# Mutating a minibinder against a DUF695 protein

A phenylalanine in the C-terminal loop marks the binding site on this target, a DUF695 domain-containing protein from Pseudomonadota. The site runs from that loop to the strands near the N-terminus, and the binder has 86 residues.

Target: MIIQKQRTWLTANTEHEGFPIYFRRPDVRVAEFESLRPKYPVLLAVKHQLSQVKDNGLPEADYNDTLAPLDAALTDSFRDETDGLVALVETFAGKRTYYVYLASTFDTDNFMSGIAARFPQESLAWKRHDDPAWRLFNGYATDFGFA

Starting binder: SLEDILDYLIEEEKEEFKEEFPGAELLDISAEILEEIILSDGTRRLRVRLTITYRSKKPINIFKIPGRKAKVNELNLIIDLWVILP

Backbone model:
Amino acid sequence: MIIQKQRTWLTANTEHEGFPIYFRRPDVRVAEFESLRPKYPVLLAVKHQLSQVKDNGLPEADYNDTLAPLDAALTDSFRDETDGLVALVETFAGKRTYYVYLASTFDTDNFMSGIAARFPQESLAWKRHDDPAWRLFNGYATDFGFA
Amino acid sequence: SLEDILDYLIEEEKEEFKEEFPGAELLDISAEILEEIILSDGTRRLRVRLTITYRSKKPINIFKIPGRKAKVNELNLIIDLWVILP
């Protein structure tokens, strides 16, 4: 019997000022963090404005089920970690935000234009900036038992 | 049997969890078979998902970005495995 592990993910629900937050992120250990950080110095934030939300800001259940192809297009593109790593997906206050660390050579505009063309009914905005210190991820990592 | 395999995986991951997360409270652990592939030579490959629900020793601050604070102390680990059987 041979066992091959895939990347472990952490999920949680919590609240901020009484409104629910759902998130998921990869379990990245300290040694791995140090090896990944120099490869992916660019942070892409993709904001998906949810069109069908409950009063608490989470998506309606049936609508959320229809989002599986968009979620896969954004996250599965980085599953092999060749071009980057999805560092966090947060659902809060009518938005789902995908944070992706990328190689500096990754063509973000081409990638995001392709996503937007496939899902013209969905409201997407994105911003790219340098984060070579992985400040976004490191803020979470120390709290999730990162070593 | 498949049940015996899942039980073995649960016990192995439970012990690994205790080593990696000392002081955390294990609340639940479950396993499910997501996929079974039988190759032409009779080799079986199972994709298994283990879900560990735990409470951290102290609340974890998910946001360390200014103006944004939320704390969490109940989390899930999602562990996907390929099990290759002879």

All structures and binding effects here come from prediction, with none measured in a laboratory.

The binder's third strand pairs with the target backbone between Ile2 and Thr11. Its first helix forms salt bridges with target Lys5 and Arg29, and a long binder loop covers that phenylalanine, Phe144. Each candidate mutates the reference, the best binder so far, which is initially the starting sequence.

## Candidate 1

Q: Would Pro66 to Lys be a predicted gain or loss for binding?

A: A large loss. This loop proline has no steady target contact, yet with lysine the binder cannot be placed reliably. Contacts do not explain this, though proline may stiffen the loop.

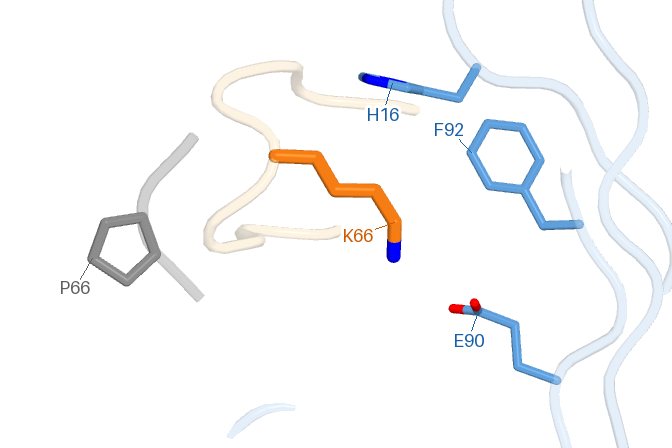
Pro66 to Lys, laid onto the earlier pose near target His16, Glu90 and Phe92, with the old side chain gray, the new orange and target residues blue. The close-ups each come from a single predicted structure, whose polar contacts are dashed; the discussion ignores those that don't recur across predictions.

## Candidate 2

Q: Is the binder expected to bind better or worse after Leu77 to Arg?

A: Much worse. Leucine on the third strand rests against target Thr8 and Leu10, while arginine leaves the pose uncertain. A long, charged side chain probably suits this largely nonpolar contact poorly.

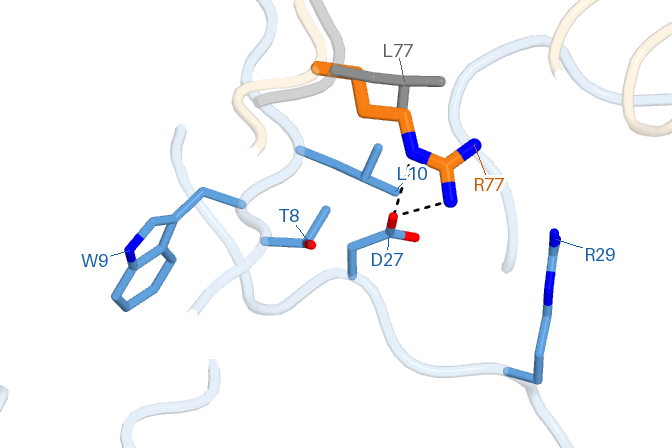
Leu77 to Arg beside target Thr8, Trp9 and Leu10.

## Candidate 3

Q: What consequence does Ala70 to Ser have for predicted binding?

A: It becomes much weaker. The loop alanine only grazes target Thr14 and Glu15, and serine yields no dependable complex. So light a contact hardly explains the result.

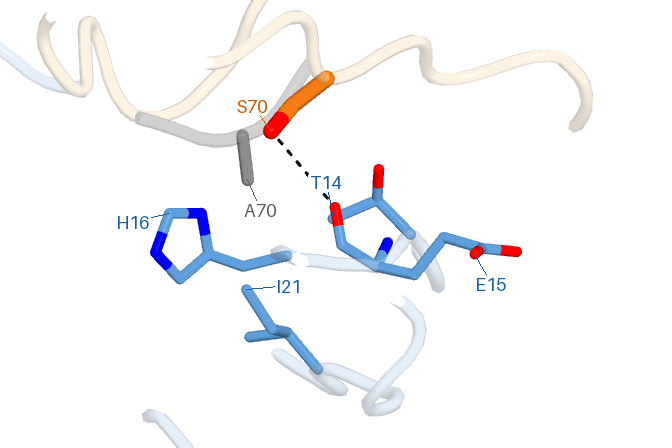
Ala70 to Ser near target Thr14, Glu15 and His16.

## Candidate 4

Q: Does the model count Pro86 to Asn as a gain or a loss?

A: A large loss. The binder's terminal proline just brushes target Met1. With asparagine no trustworthy pose emerges, for reasons the contacts do not reveal.

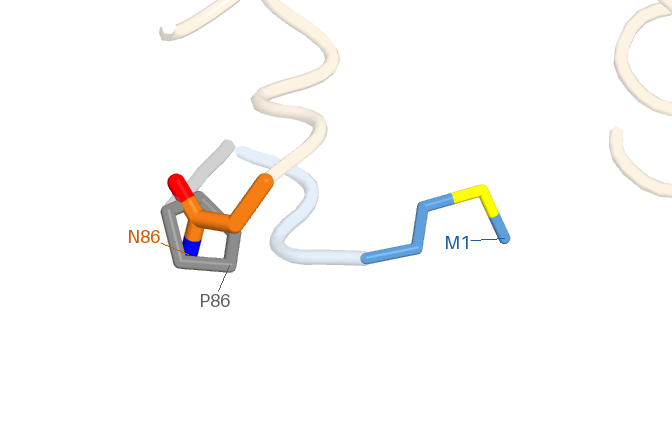
Pro86 to Asn near target Met1.

## Candidate 5

Q: After Asn76 to His, is modelled binding better or worse?

A: Far worse. This third-strand asparagine pairs backbone to backbone with target Thr11 and also hydrogen bonds to it through a side chain. Histidine leaves the placement unresolved, perhaps because its ring cannot reproduce that geometry.

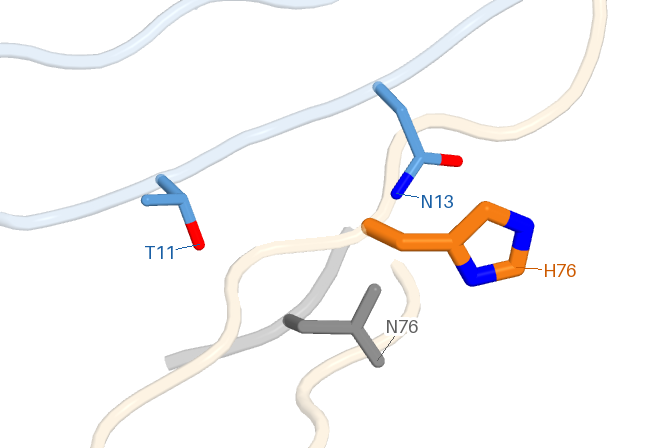
Asn76 to His beside target Thr11 and Asn13.

## Candidate 6

Q: What do Arg47 to Lys and Val83 to Ile together do to computed binding?

A: They weaken it greatly. Arg47, on the second strand, skims target Gln6, and Val83, on the third, leans on target Met1. Both mutations are conservative, yet the pose becomes unreliable, and neither can be blamed individually.

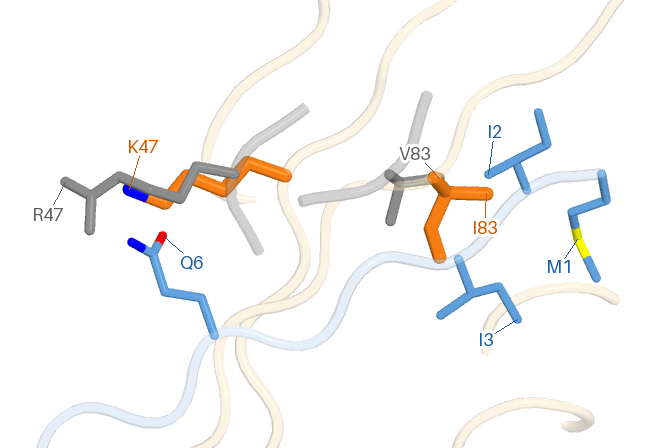
Val83 to Ile and Arg47 to Lys with target Met1, Ile3 and Gln6.

## Candidate 7

Q: Are Leu81 to Ala and Val83 to Ile jointly a predicted gain or loss?

A: A loss. On the third strand, Leu81 covers target Ile3 and Lys5, but alanine reaches only Lys5. The pose shifts, with Ile83 leaving target Met1 for Ile3 and Lys5, and binder Asn76 losing its side-chain bond to target Thr11. Isoleucine may be filling space that leucine vacates, though the two effects cannot be separated.

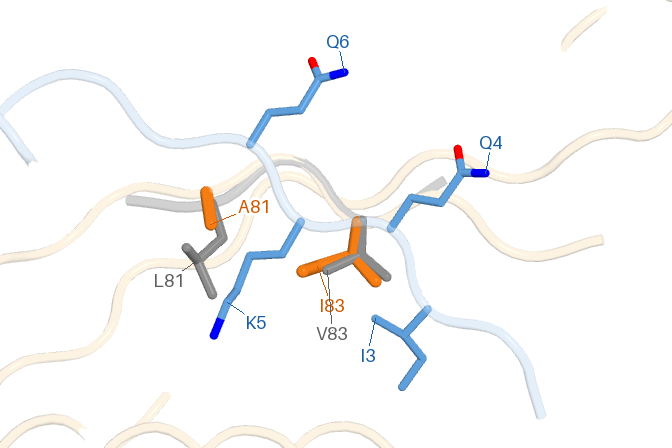
Leu81 to Ala and Val83 to Ile near target Ile3 and Lys5, with the old binder laid onto the new pose.

## Candidate 8

Q: Should Asn76 to Gln make predicted binding better or worse?

A: Much worse. Glutamine keeps the amide and adds a methylene, yet gives no credible pose. Taken with the histidine result, this suggests that the bond to target Thr11 depends on asparagine's short reach.

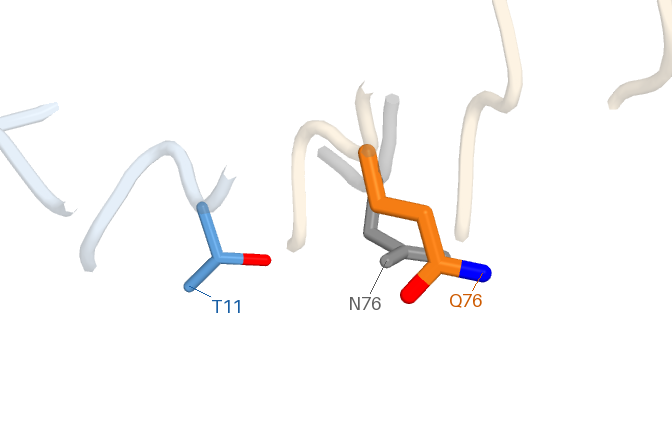
Asn76 to Gln beside target Thr11.

## Candidate 9

Q: How does Leu81 to Met affect modelled binding?

A: It becomes stronger. Methionine touches the same target residues, Ile3 and Lys5, and its flexible, unbranched chain may fit them more comfortably. Binder Phe21 also meets target Arg29, although binder Ile62 and Trp82 lose side-chain contact with target Phe144 and Gln6, respectively. This candidate becomes the reference.

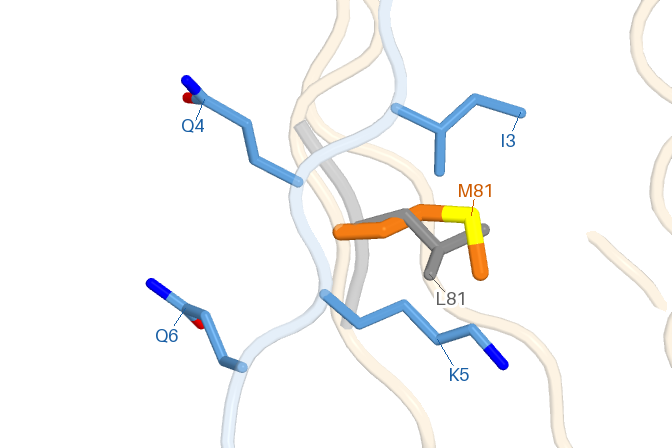
Leu81 to Met against target Ile3 and Lys5.

## Candidate 10

Q: Is Met81 to Arg computed to be a gain or a loss?

A: A large loss, with the binder's position left in doubt. Arginine is also long and flexible, but it would put positive charge beside target Lys5 and over nonpolar Ile3, a plausible mismatch. Met81 stays.

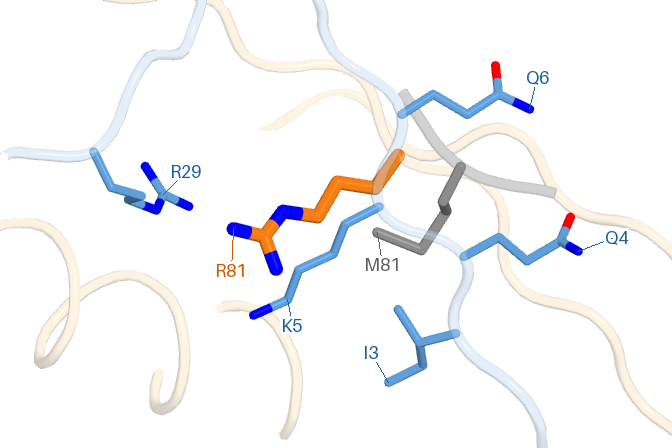
Met81 to Arg near target Ile3, Lys5 and Arg29.

## Candidate 11

Q: Would Val83 to Lys leave the binder better or worse at binding in the model?

A: Far worse. Valine makes a hydrophobic contact with target Met1, and lysine gives no reliable arrangement. Losing a compact, strand-favoring side chain for a charged one may be the cause.

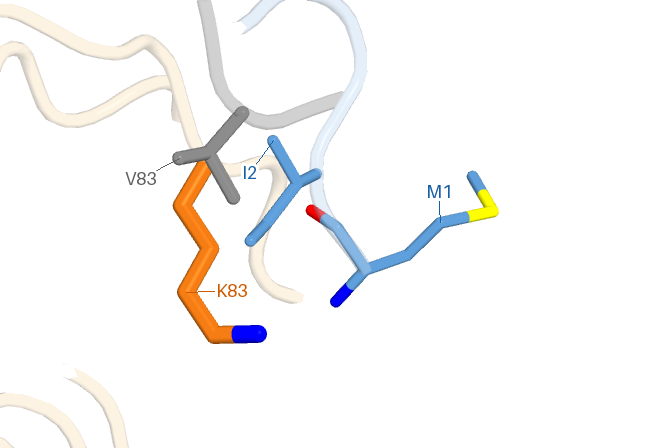
Val83 to Lys near target Met1 and Ile2.

## Candidate 12

Q: What follows for predicted binding from Leu77 to Val?

A: It becomes much weaker. Valine keeps contact with target Leu10 but misses Thr8. Binder Tyr54 also loses target Leu10, and binder Glu20 approaches the like-charged target Asp27. The position apparently needs leucine's reach as well as its nonpolar character.

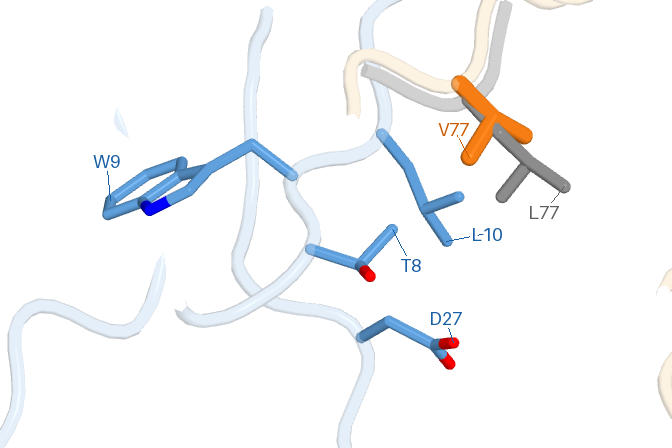
Leu77 to Val beside target Thr8 and Leu10.

## Candidate 13

Q: Do Glu20 to Asp and Arg44 to Ile amount to a modelled gain or loss?

A: A large loss. In the first helix, Asp20 still touches target Arg29 but gives up glutamate's salt bridge, while gaining a backbone hydrogen bond to target Ala147. Position 44, on the second strand, has no lasting target contact either way. The damage cannot be assigned to one mutation.

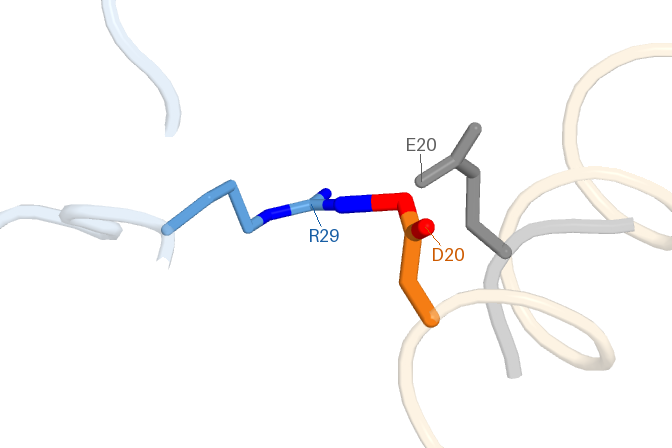
Glu20 to Asp near target Arg29.

## Candidate 14

Q: Is binding expected to be better or worse after Ile79 to Thr?

A: Better. On the third strand, isoleucine simply lies against target Thr8, whereas threonine hydrogen bonds to it and touches target Lys5. Threonine keeps the branched shape that strands favor, and its hydroxyl probably suits this polar spot. Binder Arg68 also gains a salt bridge with target Glu90. The new reference carries Thr79 and Met81.

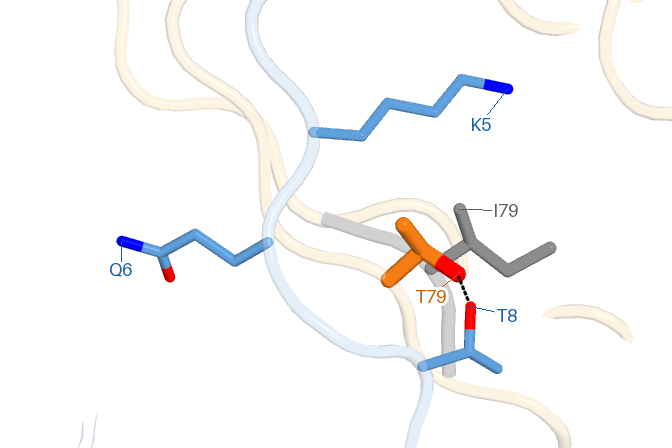
Ile79 to Thr beside target Lys5, Gln6 and Thr8.

## Candidate 15

Q: What consequence does Asn73 to Leu have for computed binding?

A: Essentially none. The loop asparagine has no steady partner, while leucine touches target Thr14 and Glu15 and bonds to Asn13 through the backbone. Losses elsewhere, including the Arg68 salt bridge to target Glu90, may offset this. The reference is unchanged.

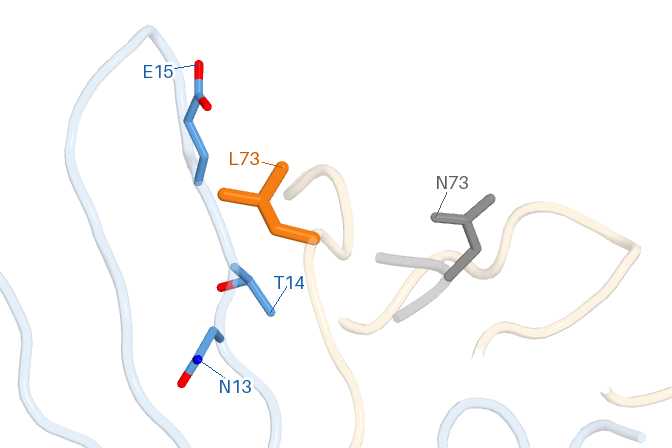
Asn73 to Leu near target Asn13, Thr14 and Glu15, with the old binder laid onto the new pose.

## Candidate 16

Q: Would Ile62 to Gly with Val72 to Thr be a predicted gain or loss?

A: A loss. In the long loop, Ile62 lies against target Thr14, Phe23 and Phe144, and Val72 against target Ala12 and Thr14. Glycine holds none of these contacts, and threonine merely grazes target Asn13. Binder Phe63 picks up target Phe23, but the paired mutations probably remove too much hydrophobic surface.

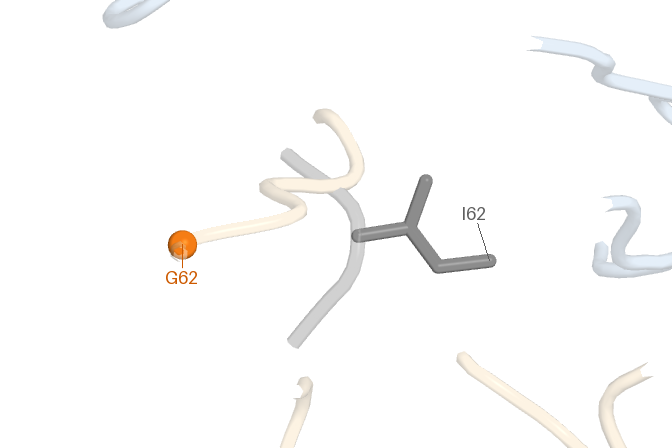
Ile62 to Gly, with the old binder laid onto the new pose and no target residue close enough to draw.

## Candidate 17

Q: Does the model have the binder doing better or worse after Phe21 to Tyr?

A: Neither; it should be similar. The loop phenylalanine only skims target Arg29, whereas tyrosine hydrogen bonds to target Asp27 and Arg29 and touches Phe146. Binder Glu20 draws near the negative Asp27, however, which may cancel the benefit. Phe21 stays.

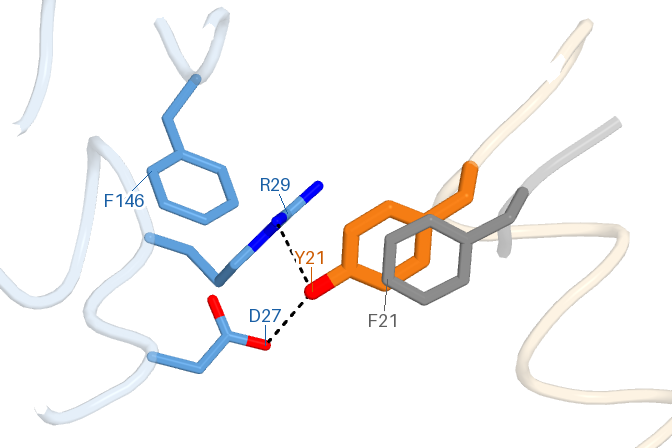
Phe21 to Tyr among target Asp27, Arg29 and Phe146.

## Candidate 18

Q: What effect is Pro86 to Arg predicted to have on binding?

A: Little or none, so the reference stands. Arginine gives up proline's faint contact with target Met1 and finds no replacement. Proline is apparently dispensable here, which leaves the asparagine result in an earlier reference unexplained.

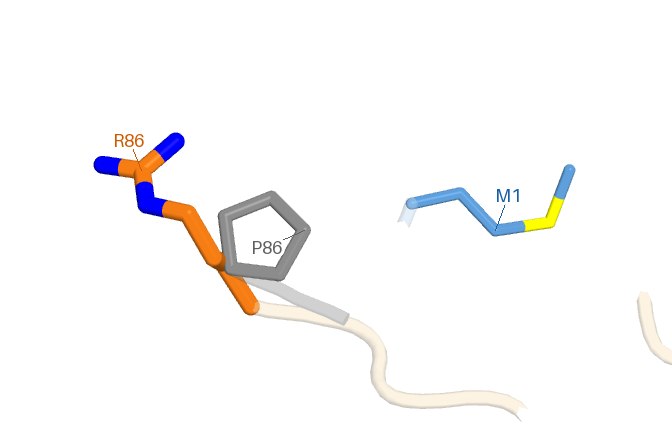
Pro86 to Arg near target Met1.

## Candidate 19

Q: Are Glu20 to Asp and Ser56 to Leu a computed gain or loss?

A: A gain, and both are kept. Asp20 trades the salt bridge with target Arg29 for a backbone bond to Ala147. On the second strand, Ser56 has no steady contact, but leucine meets target Phe144, a natural hydrophobic partner. Binder Tyr54 and Ile62 gain hydrogen bonds to the backbone of target Phe144 and Ala141, respectively. Since Asp20 also appears in a losing pair, Leu56 is a tempting explanation, but neither mutation is tested alone.

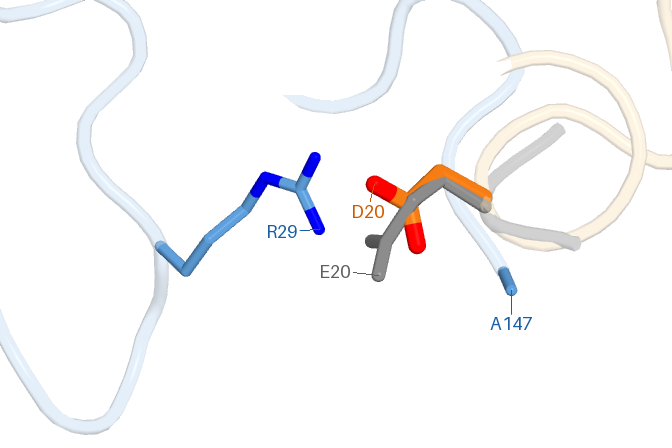
Glu20 to Asp near target Arg29 and Ala147.

## What the predictions favor

Candidate 19 is the best overall, carrying Asp20, Leu56, Thr79 and Met81. Its modelled interface is confident, and its predicted binding is far better than the starting binder's.

Final binder: SLEDILDYLIEEEKEEFKEDFPGAELLDISAEILEEIILSDGTRRLRVRLTITYRLKKPINIFKIPGRKAKVNELNLITDMWVILP

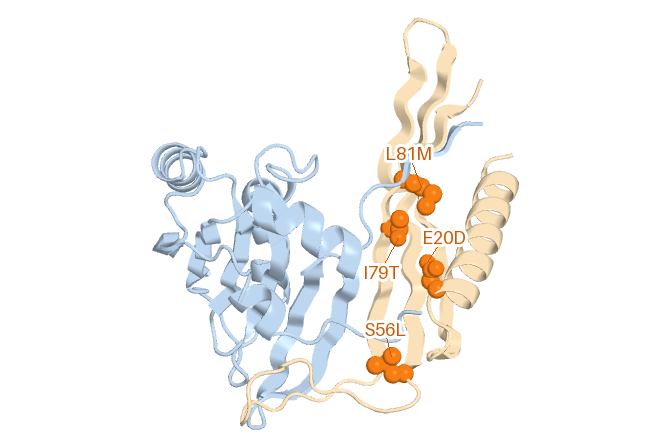
The final complex, with the target pale blue, the binder pale orange and side chains that differ from the start as orange spheres.

The predictions favor a binder strand paired along target Ile2 to Thr11, with closely matched side chains. Binder position 76 prefers a short amide for target Thr11, 77 a leucine spanning Thr8 and Leu10, and 79 a small hydroxyl-bearing residue for Thr8. Position 81 does best with flexible, nonpolar methionine over target Ile3 and Lys5, and 83 with valine against Met1.

Around target Phe144 and Phe23, the favored design offers hydrophobic side chains at binder positions 56, 60, 62 and 75, with hydrogen bonds to the backbone of the target's C-terminal loop. Binder Glu13 and Glu16 retain salt bridges to target Lys5, though neither is varied.

The predictions argue against positive charge at binder positions 77, 81 and 83, larger residues at 76, a shorter one at 77, and stripping the hydrophobic side chains from 62 and 72 together. Binder Pro66 and Ala70 are best left alone despite their sparse contacts, and extra contacts at 21 or 73 bring no predicted advantage.